Interviewer: The target is a DUF2726 domain-containing protein from Xanthomonadaceae.

Target sequence: MYREFVMSSLTADLKANGYAVLTSPSDDVDWIVSKPNVQPFAVEFRSYKNLRYFLDSPYSKGRRKARVLGKALPIYCVGVDSDDERIAVDRGLIRKLGSYASQLKLKEYVAA

Starting antibody Fv: VH: QVQLKESGPDLVQPSQTLSLTCTVSGFSLTDYAVHWVRQPPGKGLEWVGTLYDDGDADYNSALKSRLSISRDTSKNQVFLKLSSLETEDTAMYYCTRDSYGDFSGGEFGYWGQGTSVTVSS VL: DIQMTQTTSSLSASLGDRVTFSCRASQDTFGMINWYQQKPDGTVKLLIFYATSLQSGVPSRFSGSGSGTDYSLTIANLEQEDFATYFCQQTFYTPFTFGSGTKLEIK

In silico complex, binder last:
Amino acid sequence: MYREFVMSSLTADLKANGYAVLTSPSDDVDWIVSKPNVQPFAVEFRSYKNLRYFLDSPYSKGRRKARVLGKALPIYCVGVDSDDERIAVDRGLIRKLGSYASQLKLKEYVAA
Amino acid sequence: QVQLKESGPDLVQPSQTLSLTCTVSGFSLTDYAVHWVRQPPGKGLEWVGTLYDDGDADYNSALKSRLSISRDTSKNQVFLKLSSLETEDTAMYYCTRDSYGDFSGGEFGYWGQGTSVTVSS
Amino acid sequence: DIQMTQTTSSLSASLGDRVTFSCRASQDTFGMINWYQQKPDGTVKLLIFYATSLQSGVPSRFSGSGSGTDYSLTIANLEQEDFATYFCQQTFYTPFTFGSGTKLEIK
């Protein structure tokens, strides 16, 4: 549904920017993302009925790390509101996305 | 200045337990991961295990049943214990610090000088 | 486990030469490759991480390249201090395996 559409769209954009996107072996995060010359990172998708709850949560504010593949990787979270078809994205992940960031309506929620 | 120094016995017998100490300076063990790596004579390097900044550890699966890595943050020391020693455990043992705080990507950025261990009757 | 292969055990070169070291992984490592220098006295130093990123304090004559399963380290304009053994390492997942090394010798 909308979550699957968001994940497919982000995967395509990351791959277009030279990233590999791997399904995480850990249940704590959804993806491990990498490319040469870039620190590997994890991505976590979380569902919300109102993205204000994501923006007020620790998942949008704290430095979190995933213990996966024998590493301690930074986690970037994507909040997904399937009813309103909106997302909110950690600023660290925005810097890694190409032109897709404008379609994600990120400034409405991340800047708050 | 970041420094690591390995210490321990240079000769131990089979079936005994190896106890090594890595003494660190120039950083806090609560900020950086420390790894153990070994090199058998005339051979390549082998990752032994990692102690994370929170005190939890990951081990090489080939050694996991005999291996314990721990620390004393007040003394700036990391410990390696390897039980049921075999002659194949003869190696130079290194401790190394991860390059970055908070996260560990497996970059062994700072190395000790190494300590030689021989397992022989 | 991911096997790292360095097929050349030794290379001979002169001061000022350009040399390239090769490393092959048994599967894709997604750029999670490091390169290390080991001097004859056993001293080890990180040179390159994430395949192409230069470690702080390492001279710019060192560079890394590659993707997928094939990776290389290049030293331009060899200096006396560069005669050592060079190891690649994958850090995609544990155990973080190393290649067997390539020794760089004078001549």

Designer: All structures and outcomes here are model predictions, untested by experiment.

Interviewer: Numbering runs sequentially along each chain, with H: for heavy, L: for light and no prefix for the target. What does H:Y52→R do?

Designer: It brings a large predicted loss. The tyrosine lies against R67 and A72 and hydrogen-bonds to the G70 backbone. With arginine, the model cannot place the antibody reliably. Losing the ring and adding positive charge beside R67 may both hurt.

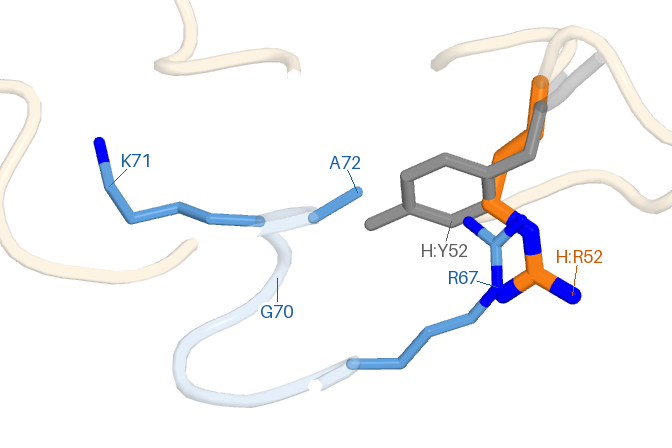
H:Y52→R near R67, G70, K71 and A72, with the old side chain gray, the new one orange and target residues blue. Each close-up shows one of several predicted models, with close polar atoms joined by dashes; the text follows the consensus of the predictions, so the two can differ.

Interviewer: What about L:T91→Q?

Designer: That is computed to be strongly unfavorable. The threonine's backbone hydrogen-bonds to K71, and the variant has no dependable binding mode. Glutamine has the same backbone atoms, so its longer side chain may crowd the site or shift the loop.

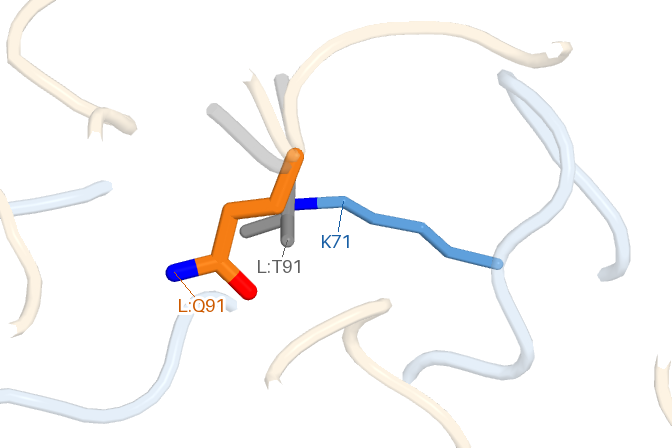
L:T91→Q beside K71.

Interviewer: Suppose we combine H:F103→L, L:Y50→L and L:T94→Y.

Designer: The predicted loss is large, and the complex becomes uncertain. H:F103 originally contacts R63, K65 and A72 through P74, L:Y50 covers N37 through P40, and L:T94 touches G70. Leucines may cover those broad patches poorly, but tyrosine adds bulk beside G70 too, so no single swap can be blamed.

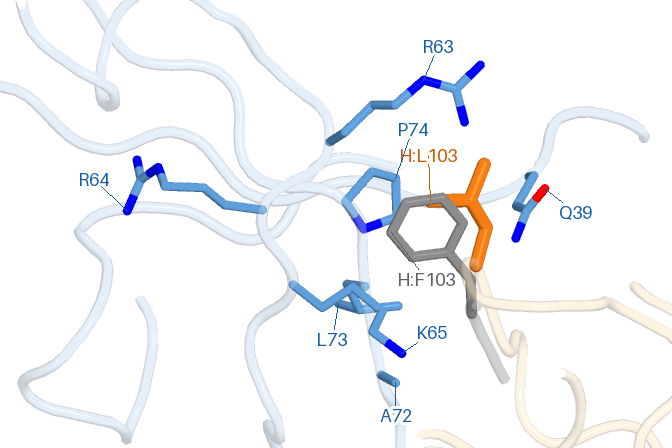
H:F103→L among R63, K65, A72, L73 and P74.

Interviewer: How does L:G31→F fare?

Designer: It is predicted to improve binding and becomes the current lead. Glycine only grazes P36, whereas phenylalanine rests against K35 and P36, plausibly burying nonpolar surface on both. Nearby, L:T52 gains a hydrogen bond to the N37 backbone, and L:S53 fits closer against N37.

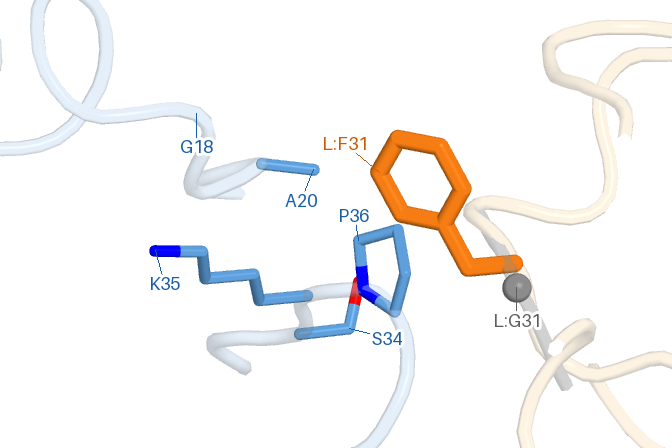
L:G31→F near S34, K35 and P36.

Interviewer: On that design, what do H:G101→E and H:F103→Y do?

Designer: They give a predicted gain, and both carry forward. Position H:101 has no lasting target contact either way, and tyrosine keeps phenylalanine's contacts with K65, A72, L73 and P74. Elsewhere, H:Y100 now meets Q39 and hydrogen-bonds to the P40 backbone, and H:Y52 reaches K71, while L:Y50 loses its packing against N37. The heavy CDR3 loop may settle differently, though neither swap can be credited alone.

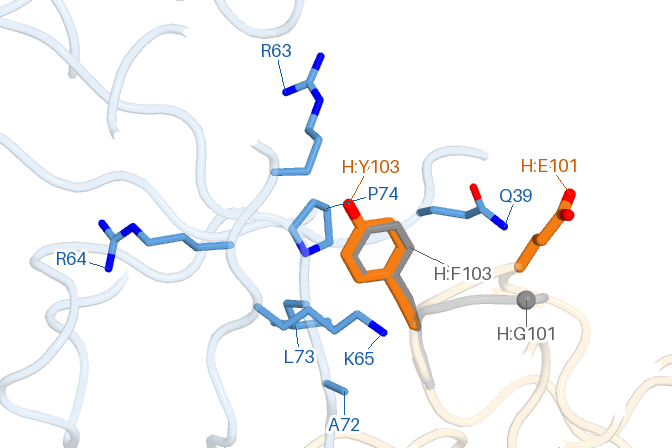
H:F103→Y and H:G101→E, shown with Q39, K65, A72, L73 and P74.

Interviewer: The next step combines H:G105→T, H:E107→S and L:T52→L.

Designer: It is computed to be roughly neutral, so the current lead stays. H:G105's backbone hydrogen bond to K71 disappears, as do the bonds from H:E107 to Q39 and L:T52 to N37. In exchange, the leucine touches P36, L:T94 forms a backbone bond with L69, and L:F96 reaches K71. These changes may offset one another.

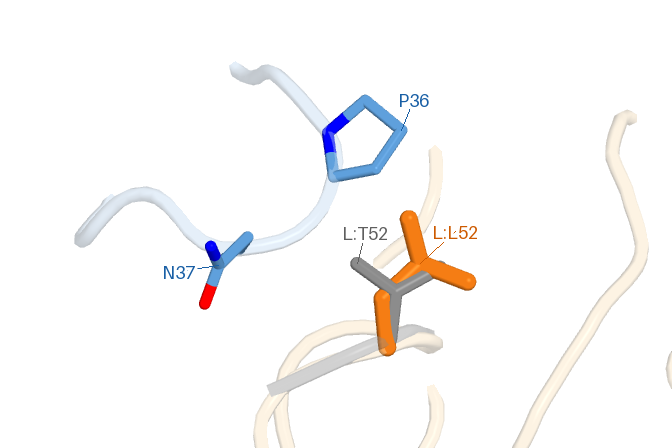
L:T52→L beside P36 and N37.

Interviewer: And H:D56→S with H:G105→A and H:G106→Y?

Designer: They are predicted to impair binding severely. The alanine meets Q39 but drops the bond to K71, while the tyrosine lies along K71 and hydrogen-bonds to the A72 backbone. Both H:D56 and H:D54 lose their salt bridges to R67, although H:D58 forms one, and H:Y52 loses its bond to G70. The disturbance around R67 may outweigh the new contacts.

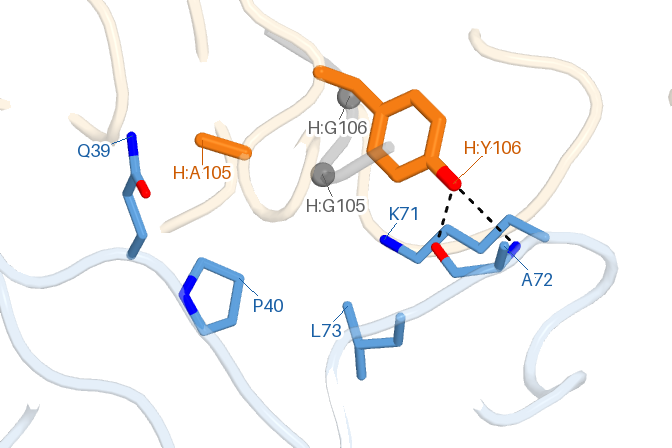
H:G106→Y and H:G105→A near Q39, K71 and A72.

Interviewer: What happens with H:D54→V and L:F30→D?

Designer: A large predicted loss follows, with no trustworthy arrangement of the complex. Valine cannot replace the aspartate's salt bridge to R67. The other swap puts a charge where phenylalanine covers the nonpolar A20 and L22. Either mismatch could be responsible.

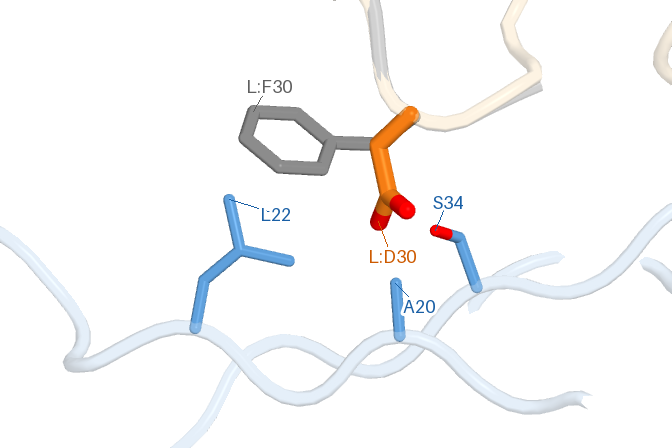
L:F30→D near A20, L22 and S34, with the variant laid onto the earlier design's pose.

Interviewer: How about L:S53→T together with L:F96→M?

Designer: That pair is computed to be strongly unfavorable. Threonine preserves serine's contact and hydrogen bond with N37, but methionine only brushes G70, where the ring sat closely. H:Y100 also loses P40 and P74, and H:E107 its bond to Q39, although some light-chain contacts appear. The ring may help support the interface, but the contacts don't fully explain so large an effect.

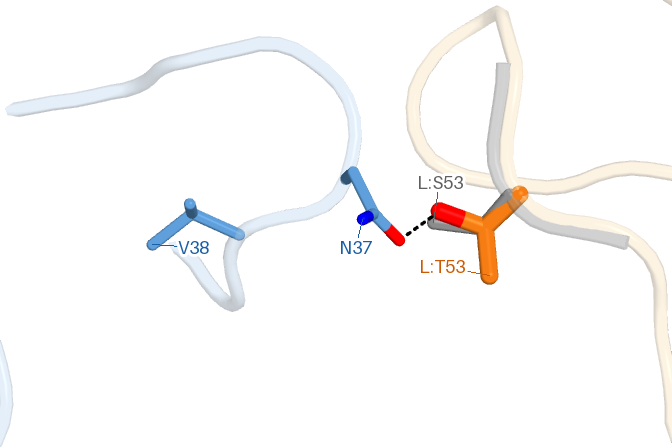
L:S53→T beside N37 and V38.

Interviewer: What comes of H:Y103→Q and L:F96→Y?

Designer: The predicted loss is large. Glutamine hydrogen-bonds to Q39 and still touches P74, but gives up K65, A72 and L73. The new tyrosine hydrogen-bonds to the G70 backbone in place of phenylalanine's packing. Added polar bonds seem a poor exchange for that lost surface, although the swaps aren't separated.

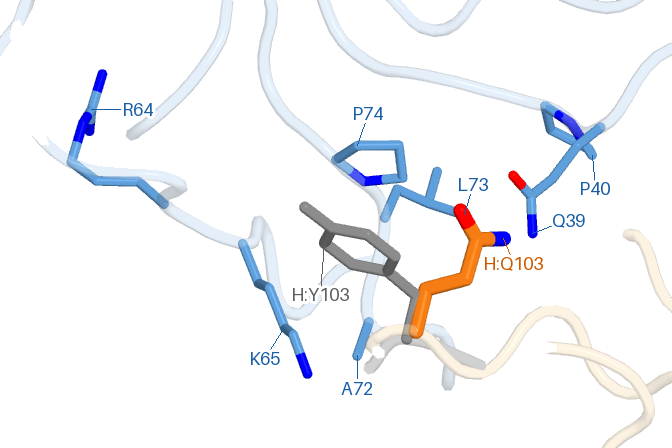
H:Y103→Q among Q39, K65, A72, L73 and P74.

Interviewer: What if this step simply reverts L:F31→G?

Designer: That is predicted to impair binding. The K35 contact goes and P36 is only grazed, while H:Y52 and H:Y100 also lose contacts. This single swap supports the value of the ring even with the heavy-chain changes present.

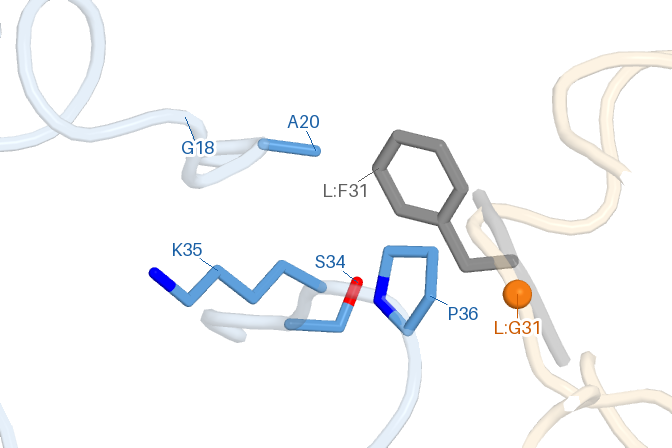
L:F31→G near K35 and P36.

Interviewer: And H:Y103→W paired with H:S104→E?

Designer: They are computed to be highly unfavorable. Neither new residue holds a target contact, so tyrosine's patch and serine's backbone bond with A72 both vanish. H:Y100 loses its contacts too, while H:E107 gains a salt bridge to K71. One or both larger side chains may force the loop away.

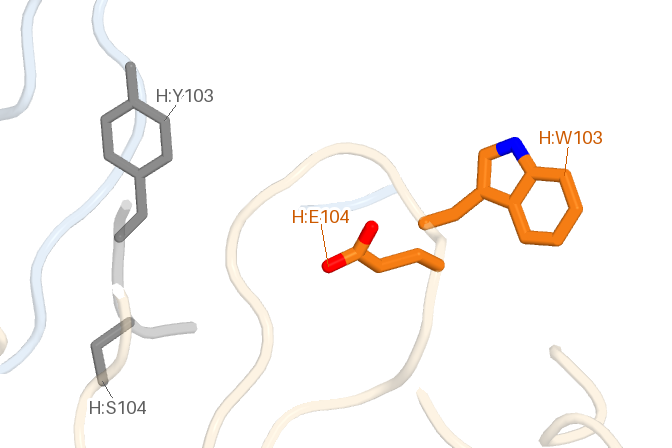
H:Y103→W and H:S104→E, with the old binder laid onto the new pose and no target residue close enough to draw.

Interviewer: What do H:D53→G and L:F31→Y give?

Designer: A predicted loss. Tyrosine keeps phenylalanine's contacts with K35 and P36, but glycine removes the salt bridge to K65, and H:Y100 loses its bond to P40. The missing charge is the likelier cause, though a cost from the added hydroxyl isn't excluded.

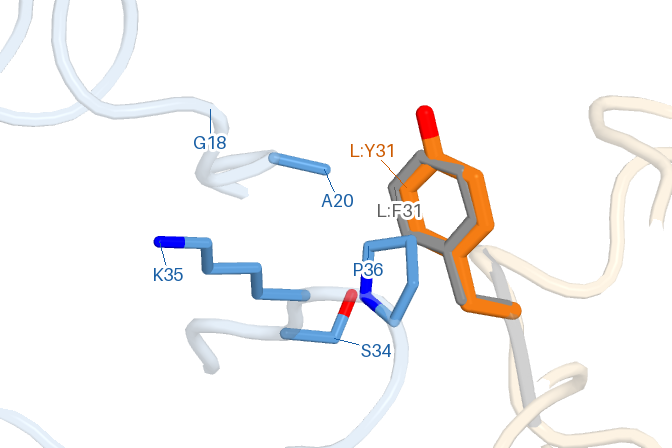
L:F31→Y near S34, K35 and P36.

Interviewer: Suppose we revert both H:Y103→F and L:F31→G.

Designer: This is predicted to impair binding. Phenylalanine at H:103 touches the same residues as tyrosine, but glycine leaves K35 and P36, and L:T52 loses its bond to N37. Since L:F31→G is already unfavorable alone, this says little about the tyrosine's hydroxyl.

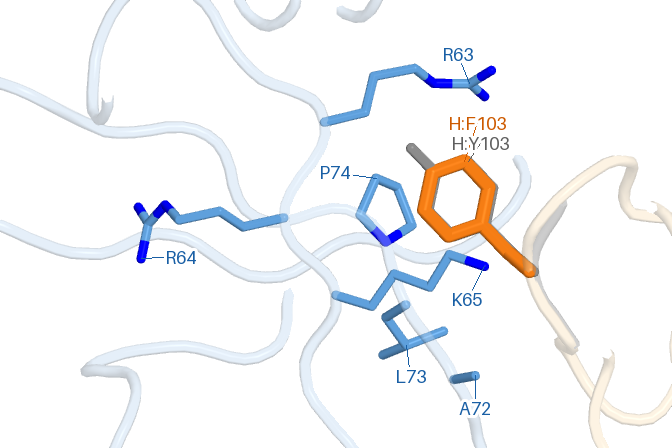
H:Y103→F among K65, A72, L73 and P74.

Interviewer: How does H:Y52→W compare?

Designer: Predicted binding is essentially unchanged, and the swap isn't kept. Tryptophan retains R67, K71 and A72 and lies against G70 instead of hydrogen-bonding to it. H:Y100 loses contacts while L:Y50 and L:F96 gain some. Given the arginine result, an aromatic face seems to matter more here than the hydroxyl.

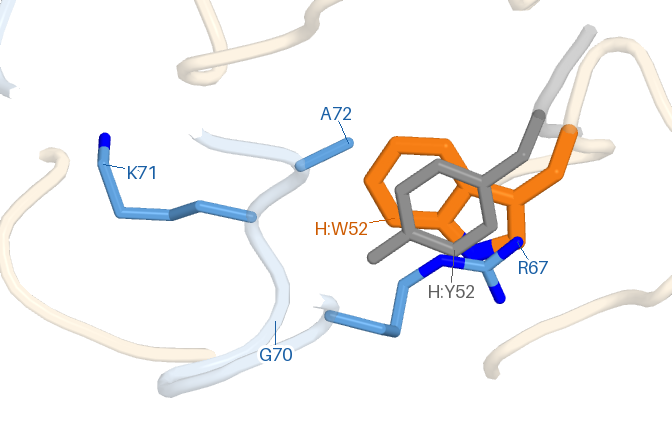
H:Y52→W beside R67, G70, K71 and A72.

Interviewer: What about H:Y100→S, L:M32→F and L:Y50→W?

Designer: Together they yield a predicted gain and become the current lead. Methionine touches P40, whereas phenylalanine also reaches S34 and K71. Tryptophan keeps the backbone bond with N37 and the contacts from V38 to P40, and adds packing against N37. L:T52 now meets P36. Serine gives up P40 and P74 and only skims Q39, and H:E107 loses its bond to Q39. The larger light-chain rings may more than compensate, but individual contributions are unresolved.

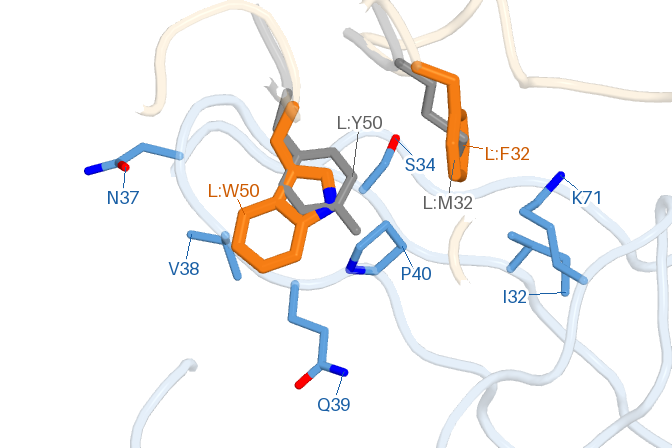
L:Y50→W and L:M32→F near S34, N37, V38, Q39, P40 and K71.

Interviewer: Which design is best overall?

Designer: That one, with a large predicted gain over the start and a confidently modelled interface. It carries H:Y100→S, H:G101→E, H:F103→Y, L:G31→F, L:M32→F and L:Y50→W.

Final sequence: VH: QVQLKESGPDLVQPSQTLSLTCTVSGFSLTDYAVHWVRQPPGKGLEWVGTLYDDGDADYNSALKSRLSISRDTSKNQVFLKLSSLETEDTAMYYCTRDSSEDYSGGEFGYWGQGTSVTVSS VL: DIQMTQTTSSLSASLGDRVTFSCRASQDTFFFINWYQQKPDGTVKLLIFWATSLQSGVPSRFSGSGSGTDYSLTIANLEQEDFATYFCQQTFYTPFTFGSGTKLEIK

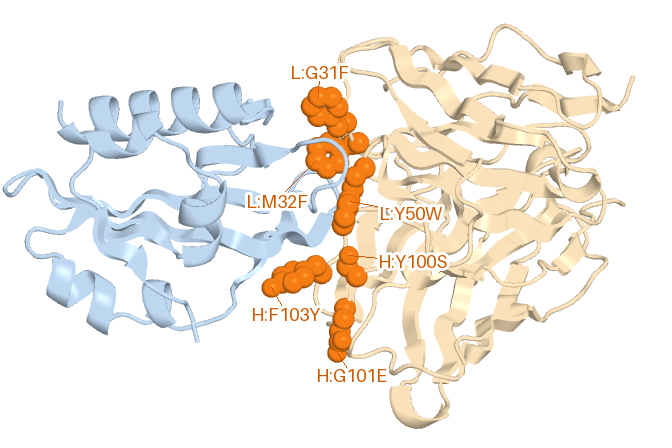
The whole final complex, with the target pale blue, the binder pale orange and side chains that differ from the start as orange spheres.

Interviewer: So what does this target want from a binder?

Designer: The predictions favor aromatic coverage of the target's S34 to P40 stretch. The clearest case is phenylalanine at L:31, against K35 and P36, with L:F32 and L:W50 supported as part of a group. L:F30 supplies a nonpolar face for A20 and L22, and L:F96 does so for G70.

On the heavy chain, they favor tyrosine or tryptophan at H:52 and tyrosine or phenylalanine at H:103, spanning K65 and A72 through P74. Aspartates at H:53, H:54 and H:56 complement K65 and R67. The compact L:T91 and H:S104 hold backbone bonds to K71 and A72.

The predictions argue against arginine at H:52, glutamine at L:91 and glycine at L:31. Less certainly, because those swaps come in combinations, they disfavor removing the aspartates, putting charge at L:30, changing L:F96, or giving H:103 a nonaromatic or much larger side chain.